# Substitutions in a minibinder against a mycobacterial DUF4262 protein

The target is a DUF4262 domain-containing protein from Mycobacteriaceae, and the sequence used may be one domain of it. The binding site comprises a β-strand and the helices and loops around it.

Target sequence: MCWQCDNPNGTRDEYLDSLRDIIKDHGWVVQFVESDKRPFAYTVGLHDLGLPELLITGMQAKTSARVLNSLAHGIVDEGTFLHPAMHIDYQDEFLFEVVEVDHPDVHLKFAVELCSPRIRAFQLVWADDHGRWPWDPGWSHGRRRQPVLGVRKMLSE

Starting 63-residue minibinder: MRVRYPTVIVRLRRRGGDTLILIIDPRRPLTEEELAALVERARALAEAFSEHYRIVEYEIEVQ

Here is the predicted structure of the unmutated complex.
């Protein structure tokens, strides 16, 4: 579609303003992308609170939103601290390892568009039902995809 | 006055079959008036997206 034909004077930044208003009142929103062969979801708005955005890959929209919103509430409202390599037992339902996202500006397009290309993002990497991780052989019997968008860090301290 | 714990979901279908989903889960319970205001802001967001992107349809769901 021709970008001049989108009526840019009538719609310039209006959607960003609408999104900022929602974020101002509610803290963040969760964006889910369904069109790819690799579904992923992330928060938009935590950067303005001085926090990393949260991201999940390979998980269905409803579950991703529930987890992301729950953990975001924890870090925003309850002072929970997340760091790379940390393990999270989420409600006895999921086990996560936190991985910092490499090049978040490539992956979290709306967060970058709204805030800054210098955002930080943490991926919540989930283990399968047997406690295996995507980097382990045999994870999820090869039927599920969970791209890991960063390099695992081992705490040196 | 009644309060609710809603989730507001905006689904935007683009030409070509892409679907963008925005999920708003308020940090606190809302009155019916506050929920109606949030839905209207979600609608304004969807309309602005539709004018900026090639959105063929959108849907707003309240749970």
């Amino acid at each position: 579609m021709c970008w001049q034909c989108d009526n840019p004077n009538g719609t310039r930044d209006e959607y960003l303003d609408s999104l900022r208003d929602i974020i101002k009142d509610h803290g963040w929103v969760v964006q889910f992308v369904e069109s790819d062969k690799r579904p992923f979801a992330y928060t938009v708005g935590l950067h303005d609170l001085g926090l990393p955005e949260l991201l999940i890959t390979g998980m269905q929209a409803k579950t991703s939103a529930r987890v992301l919103n729950s953990l975001a509430h924890g870090i925003v409202d309850e002072g929970t601290f997340l760091h790379p390599a940390m393990h999270i037992d989420y409600q006895d339902e999921f086990l996560f390892e936190v991985v910092e996202v490499d090049h978040p500006d490539v992956h979290l397009k709306f967060a970058v568009e709204l805030c800054s290309p210098r955002i930080r993002a943490f991926q919540l990497v989930w283990a399968d039902d047997h406690g295996r991780w995507p980097w382990d052989p045999g994870w999820s019997h090869g039927r599920r995809r969970q791209p890991v968008l960063g390099v695992r860090k081992m705490l040196s301290e | 006055m009644r309060v609710r714990y809603p989730t507001v979901i905006v689904r935007l279908r683009r030409r070509g079959g892409d679907t963008l989903i925005l999920i708003i889960d308020p940090r606190r319970p809302l009155t019916e008036e506050e929920l109606a205001a949030l839905v209207e802001r979600a609608r304004a967001l969807a309309e602005a997206f539709s004018e900026h992107y090639r959105i063929v349809e959108y849907e707003i769901e309240v749970q």

The binder's second strand pairs with the target strand, and its helix lies against a target helix. All structures are modeled, and all binding outcomes are predictions from those models. Each mutant carries substitutions in the binder and is compared with the template, the best design up to that point.

## 1. A42L and E51N

On the binder helix, Ala42 grazes target Ile22, and Glu51 sits near the like charge of target Glu14. The mutant is predicted to be neutral and is not retained. Leu42 packs against target Ile22, and Asn51 removes the charge pairing. Losses elsewhere, including the hydrogen bond from binder Tyr53 to target Tyr15, may offset these gains.

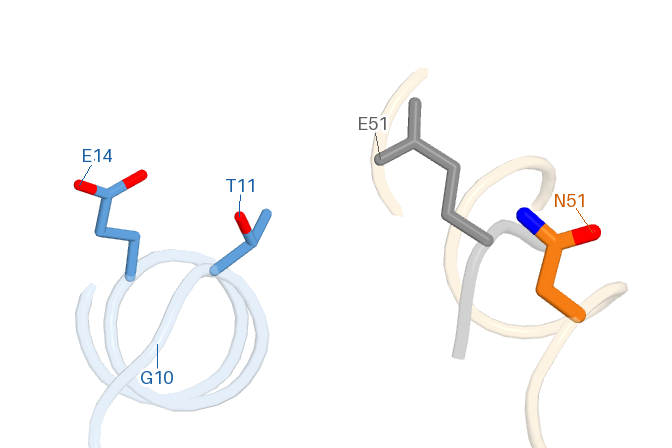
E51N near target Gly10, Thr11 and Glu14, with the old side chain gray, the new one orange and target residues blue. In every panel, a dashed line is a polar contact in that particular model; the discussion ignores those that don't recur across predictions.

## 2. I23V and L38A

Binder Ile23, on the pairing strand, forms a backbone hydrogen bond with target Val30 and packs against it and Ala65. Leu38, on the binder helix, contacts target His26. Shortening both is predicted to be deleterious, and the template stands. The model cannot place this mutant reliably. Lost hydrophobic packing at either position is a plausible cause.

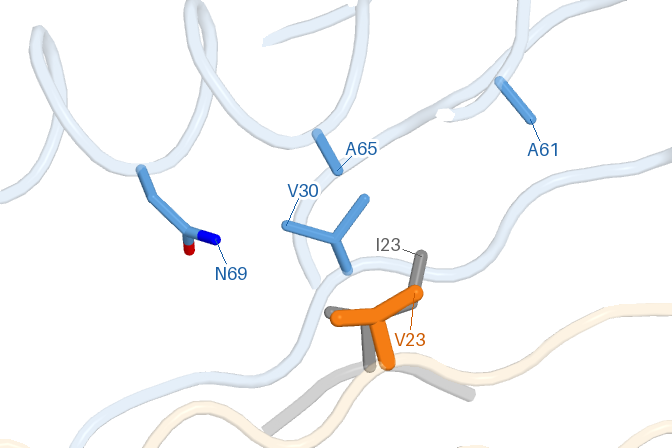
I23V with target Val30, Ala61, Ala65 and Asn69.

## 3. D25E and F49M

Asp25, in a binder loop, rests against target Asn69, while Phe49, on the binder helix, contacts target Tyr15 and Phe110. This pair is predicted to be beneficial and becomes the template. The longer Glu25 hydrogen-bonds to target Asn69, Met49 keeps both aromatic partners, and binder Leu30 now meets target His26. The added hydrogen bond may help, although the substitutions are not tested separately.

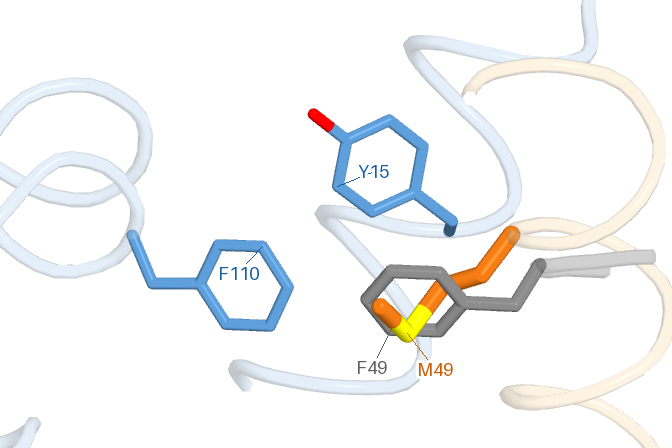
F49M with target Tyr15 and Phe110.

## 4. L45A

Leu45, on the binder helix, packs against target Tyr15, Ser18, Leu19 and Ile22. Its truncation is predicted to be beneficial and is carried forward. Ala45 touches only target Leu19, and other contacts along the helix also disappear, so the contacts do not explain the gain. Leucine may crowd the space between the helices.

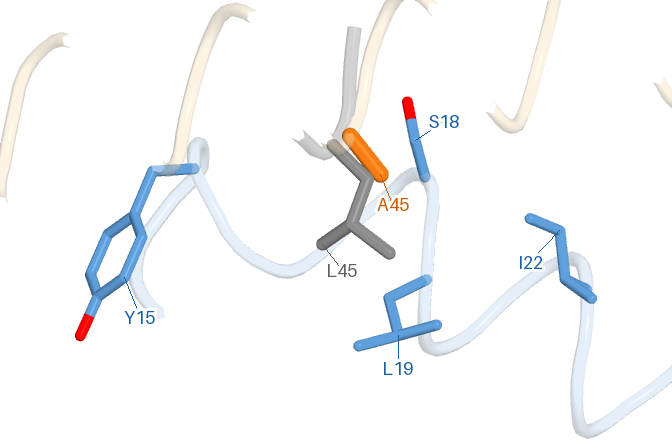
L45A with target Tyr15, Ser18, Leu19 and Ile22.

## 5. I24E and R27Q

Ile24, on the binder's pairing strand, contacts target Ile22 and Val29. Binder loop residue Arg27 lies against target His26 and Trp28 and forms a salt bridge with Asp77. The predicted effect is strongly deleterious, and the mutant is discarded. No dependable binding arrangement emerges. Glutamate probably suits the hydrophobic patch poorly, and uncharged glutamine cannot form the salt bridge; either could be responsible.

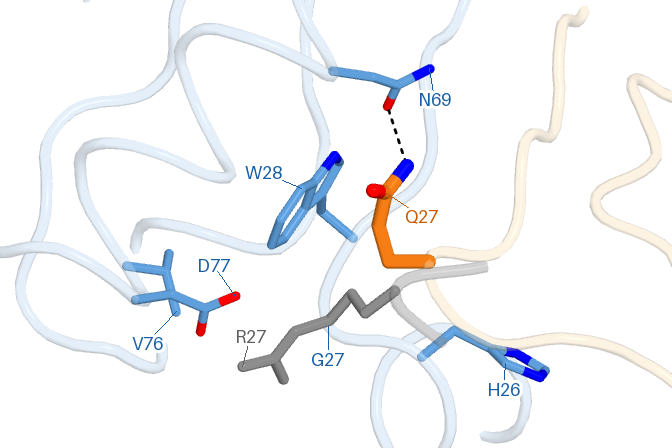
R27Q with target His26, Gly27, Trp28, Asn69, Val76 and Asp77.

## 6. L38H and A44L

On the binder helix, Leu38 contacts target Ile22 and His26, while Ala44 just reaches target Ser18. Together the substitutions are predicted to be strongly deleterious, leaving the template unchanged. His38 hydrogen-bonds to target His26 and touches Asp25 but leaves Ile22, and Leu44 remains peripheral. The new polar contact may not compensate for lost packing, which includes binder Ile23 against target Val30 and binder His52 against target Tyr15.

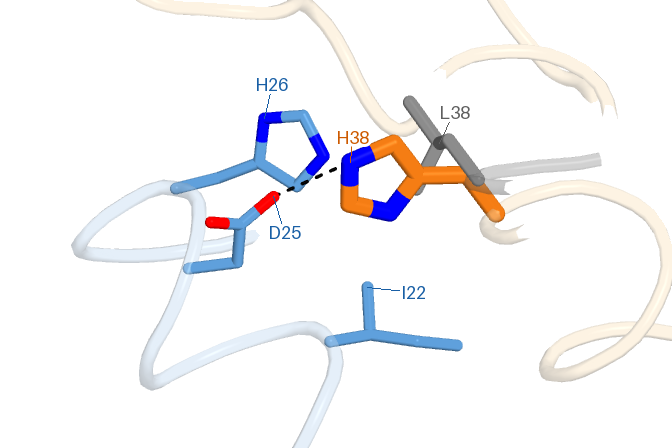
L38H with target Ile22, Asp25 and His26.

## 7. L12Q and Q63E

Leu12 and Gln63, on the binder's first and third strands, make no persistent target contact. The mutant is predicted to be beneficial and replaces the template. Neither new side chain engages the target. Elsewhere, binder Leu22 shifts from target Gln31 and Phe110 to Val29, and binder Glu25 regains its hydrogen bond to target Asn69. Any effect is presumably indirect.

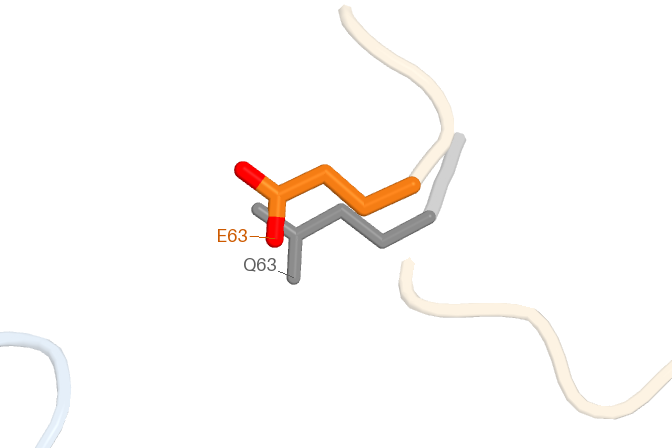
Q63E, with no target residue close enough to be drawn.

## 8. M49N and Y53F

Binder Met49 and Tyr53, the latter in the loop after the helix, both contact target Phe110. Tyr53 also hydrogen-bonds to target Glu113. A strongly deleterious effect is predicted, so neither substitution is kept. Both new side chains pack against target Tyr15 instead. The loss likely reflects reduced hydrophobic cover of target Phe110, removal of the tyrosine hydroxyl, or both.

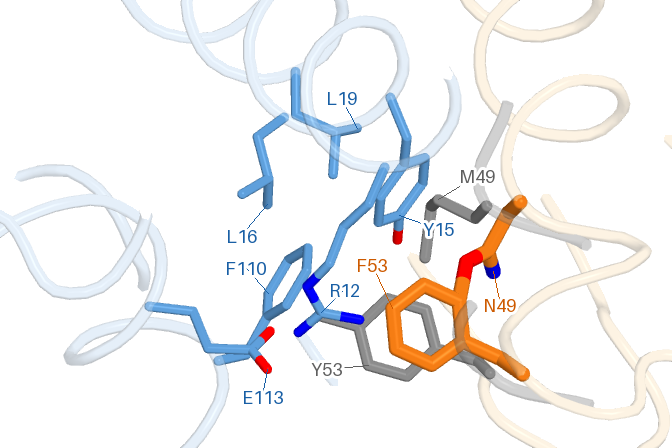
M49N and Y53F with target Arg12, Tyr15, Leu16, Leu19, Phe110 and Glu113.

## 9. D18R and H52Y

Asp18, in a binder loop, touches target Val33. His52, on the binder helix, packs against target Tyr15 and hydrogen-bonds to it. This combination is predicted to be strongly deleterious and is dropped. The mutant's position on the target is uncertain, so no new contacts can be assigned. The larger tyrosine may not reproduce the histidine's fit, but the charge reversal could also contribute.

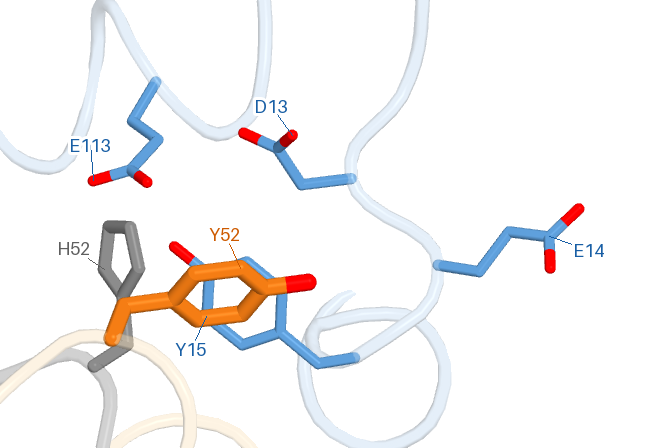
H52Y, laid onto the template's pose, with target Asp13, Glu14, Tyr15 and Glu113.

## 10. M49L and H52E

In the template, binder Met49 contacts target Phe110, and binder His52 engages target Tyr15. Replacing both is predicted to be deleterious, and the template is retained. Leu49 keeps target Phe110 and adds Leu16, whereas Glu52 loses target Tyr15 and approaches the like charge of Glu113. Position 52 is the likelier cause, though it is not isolated.

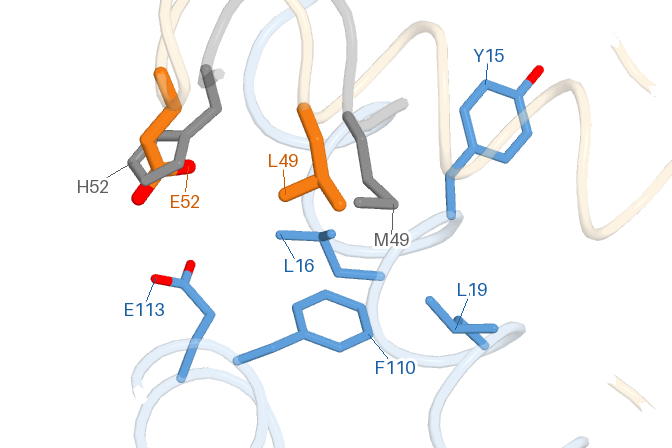
M49L and H52E with target Tyr15, Leu16, Leu19, Phe110 and Glu113.

## 11. I21L, L22M and L38I

On the binder's pairing strand, Ile21 forms a backbone hydrogen bond with target Phe32 and packs against it and Glu34, while Leu22 contacts target Leu19 and Val29. Binder Leu38 rests on target Ile22 and His26. These substitutions are predicted to be strongly deleterious and are not adopted. Leu21 preserves the earlier contacts and Met22 adds target Phe110, but Ile38 only skims its partners. Looser packing at position 38 may matter, as may the lower strand propensity of leucine at 21.

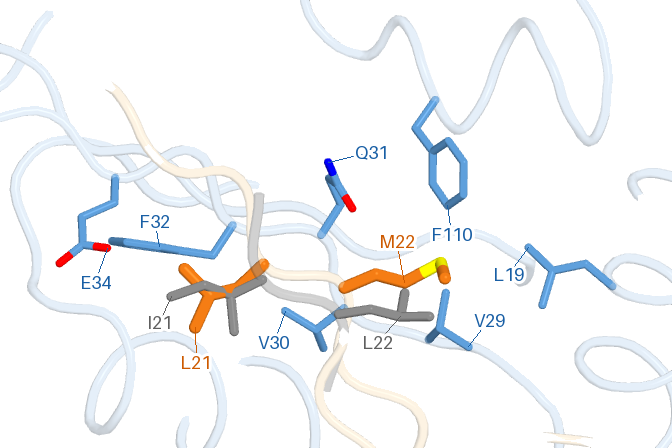
I21L and L22M with target Leu19, Val29, Val30, Gln31, Phe32, Glu34 and Phe110.

## 12. V3L, G17E and R41K

Binder loop residues Val3 and Gly17 have no stable target partners. Arg41, on the binder helix, contacts target Ile22 and forms a salt bridge with target Asp25. The set is predicted to be beneficial and forms the new template. Lys41 keeps both interactions and adds target Asp21, while Leu3 and Glu17 stay out of contact. Binder Asp18 also picks up target Ser35. Lysine may fit this acidic patch better, but the credit cannot be apportioned.

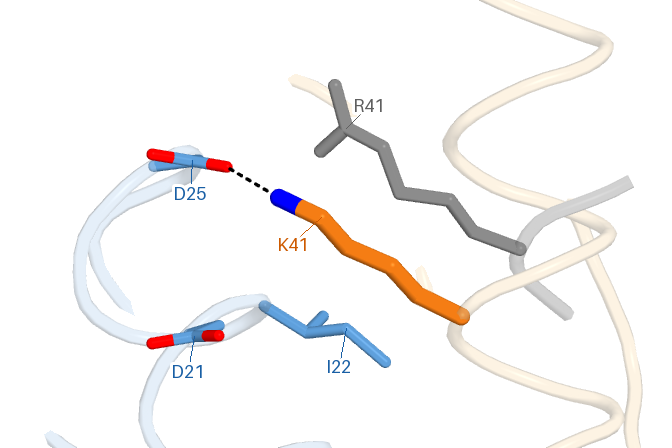
R41K with target Asp21, Ile22 and Asp25.

## 13. A48V and H52V

Ala48 and His52, a turn apart on the binder helix, both contact target Tyr15, the histidine also through a hydrogen bond. The double valine mutant is predicted to be strongly deleterious and is set aside. Val48 adds target Thr11 and Glu14, while Val52 leaves target Tyr15 for Thr11 and Arg12. The salt bridge between binder Arg11 and target Glu34 also disappears. Lost polar interactions and valine's poor helix propensity may both contribute.

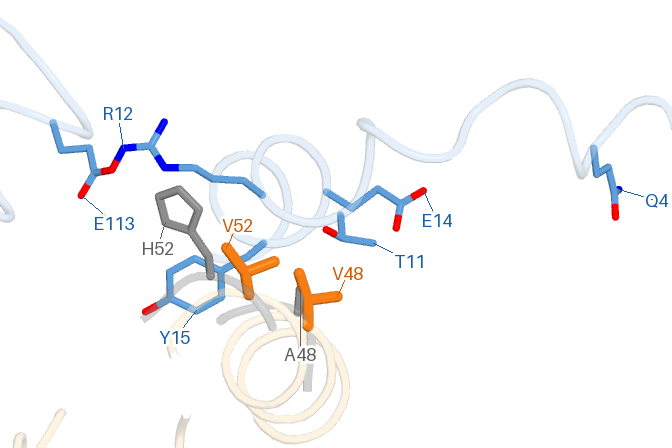
A48V and H52V with target Gln4, Thr11, Arg12, Glu14, Tyr15 and Glu113.

## 14. R11A

Arg11, on the binder's first strand, forms a salt bridge with target Glu34. Alanine here is predicted to be strongly deleterious, so the template keeps arginine. Ala11 makes no lasting target contact. Because this is the only substitution, the result suggests an important role for the charge pair beside the paired strands.

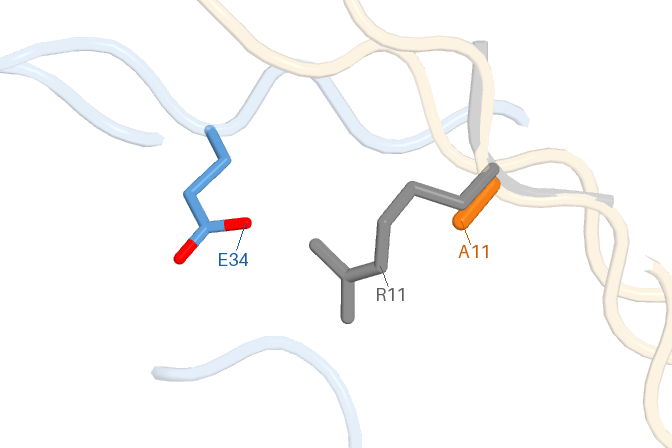
R11A with target Glu34.

## 15. R2P and A44R

Arg2, in the binder's N-terminal loop, has no consistent target contact, and Ala44, on its helix, brushes target Ser18. The predicted effect is neutral, and the template stays. Pro2 makes no stable contact either, and Arg44 only grazes target Glu14 and Ser18. Both positions appear too peripheral for these substitutions to matter.

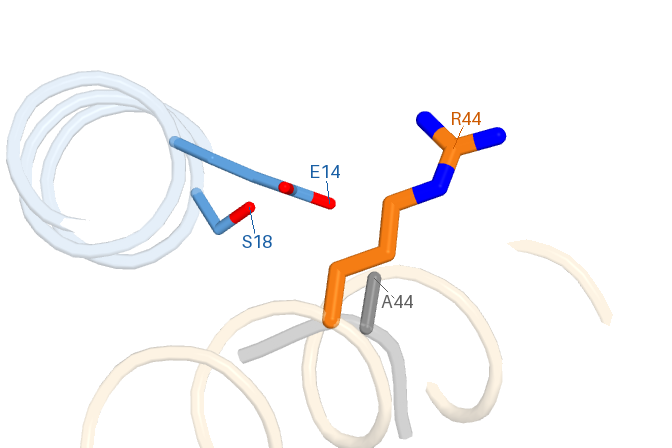
A44R with target Glu14 and Ser18.

## 16. Y53F

Binder loop residue Tyr53 packs against target Tyr15 and hydrogen-bonds to it and Glu113. Removing the hydroxyl is predicted to be deleterious, and the substitution is not kept. Phe53 holds no steady target contact, suggesting that the hydrogen bonds also position the ring. The larger loss in mutant 8 hints at an added cost from M49N, although the templates differ.

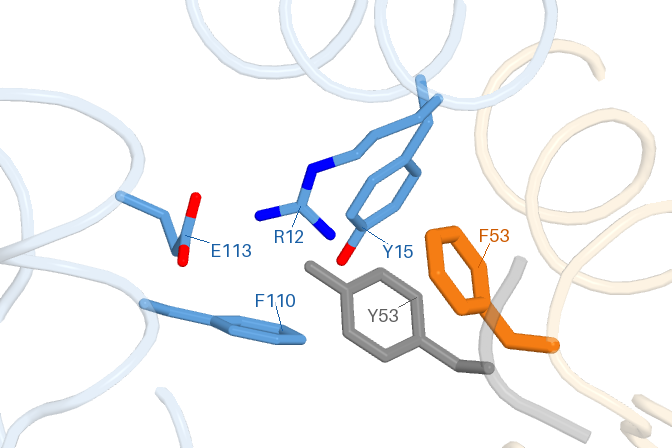
Y53F with target Arg12, Tyr15, Phe110 and Glu113.

## Final design and interface preferences

The best design is mutant 12, which carries V3L, L12Q, G17E, D25E, R41K, L45A, F49M and Q63E. It is predicted to bind far better than the starting design, with a confidently modeled interface.

Final sequence: MRLRYPTVIVRQRRRGEDTLILIIEPRRPLTEEELAALVEKARAAAEAMSEHYRIVEYEIEVE

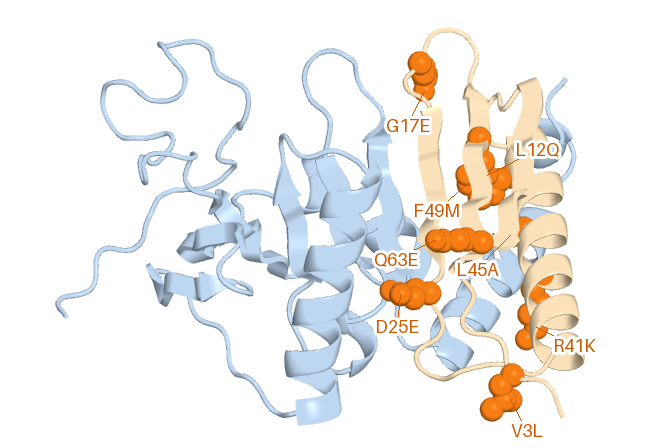
The final complex, with the target pale blue, the binder pale orange and side chains that differ from the start as orange spheres.

The predictions favor a binder strand whose residues 19, 21 and 23 pair with the backbone of target Glu34, Phe32 and Val30, with hydrophobic side chains at binder positions 21 to 24. Single substitutions give the clearest preferences: binder Arg11 opposite target Glu34, a small Ala45 against target Leu19, and the hydroxyl of binder Tyr53 toward target Tyr15 and Glu113.

Combined substitutions give more tentative support to binder Leu38 against target Ile22 and His26, Met49 against target Phe110, and His52 against target Tyr15. They also favor positive charges at binder positions 27 and 41, facing target Asp77 and Asp25, and glutamate at binder position 25 to reach target Asn69.

The predictions argue against leucine at binder position 45 and against removing the charge at 11 or the hydroxyl at 53. Less certainly, they disfavor acidic residues at 24 or 52 and replacement of binder Leu38 or His52, since every mutant altered at either position is predicted to be deleterious.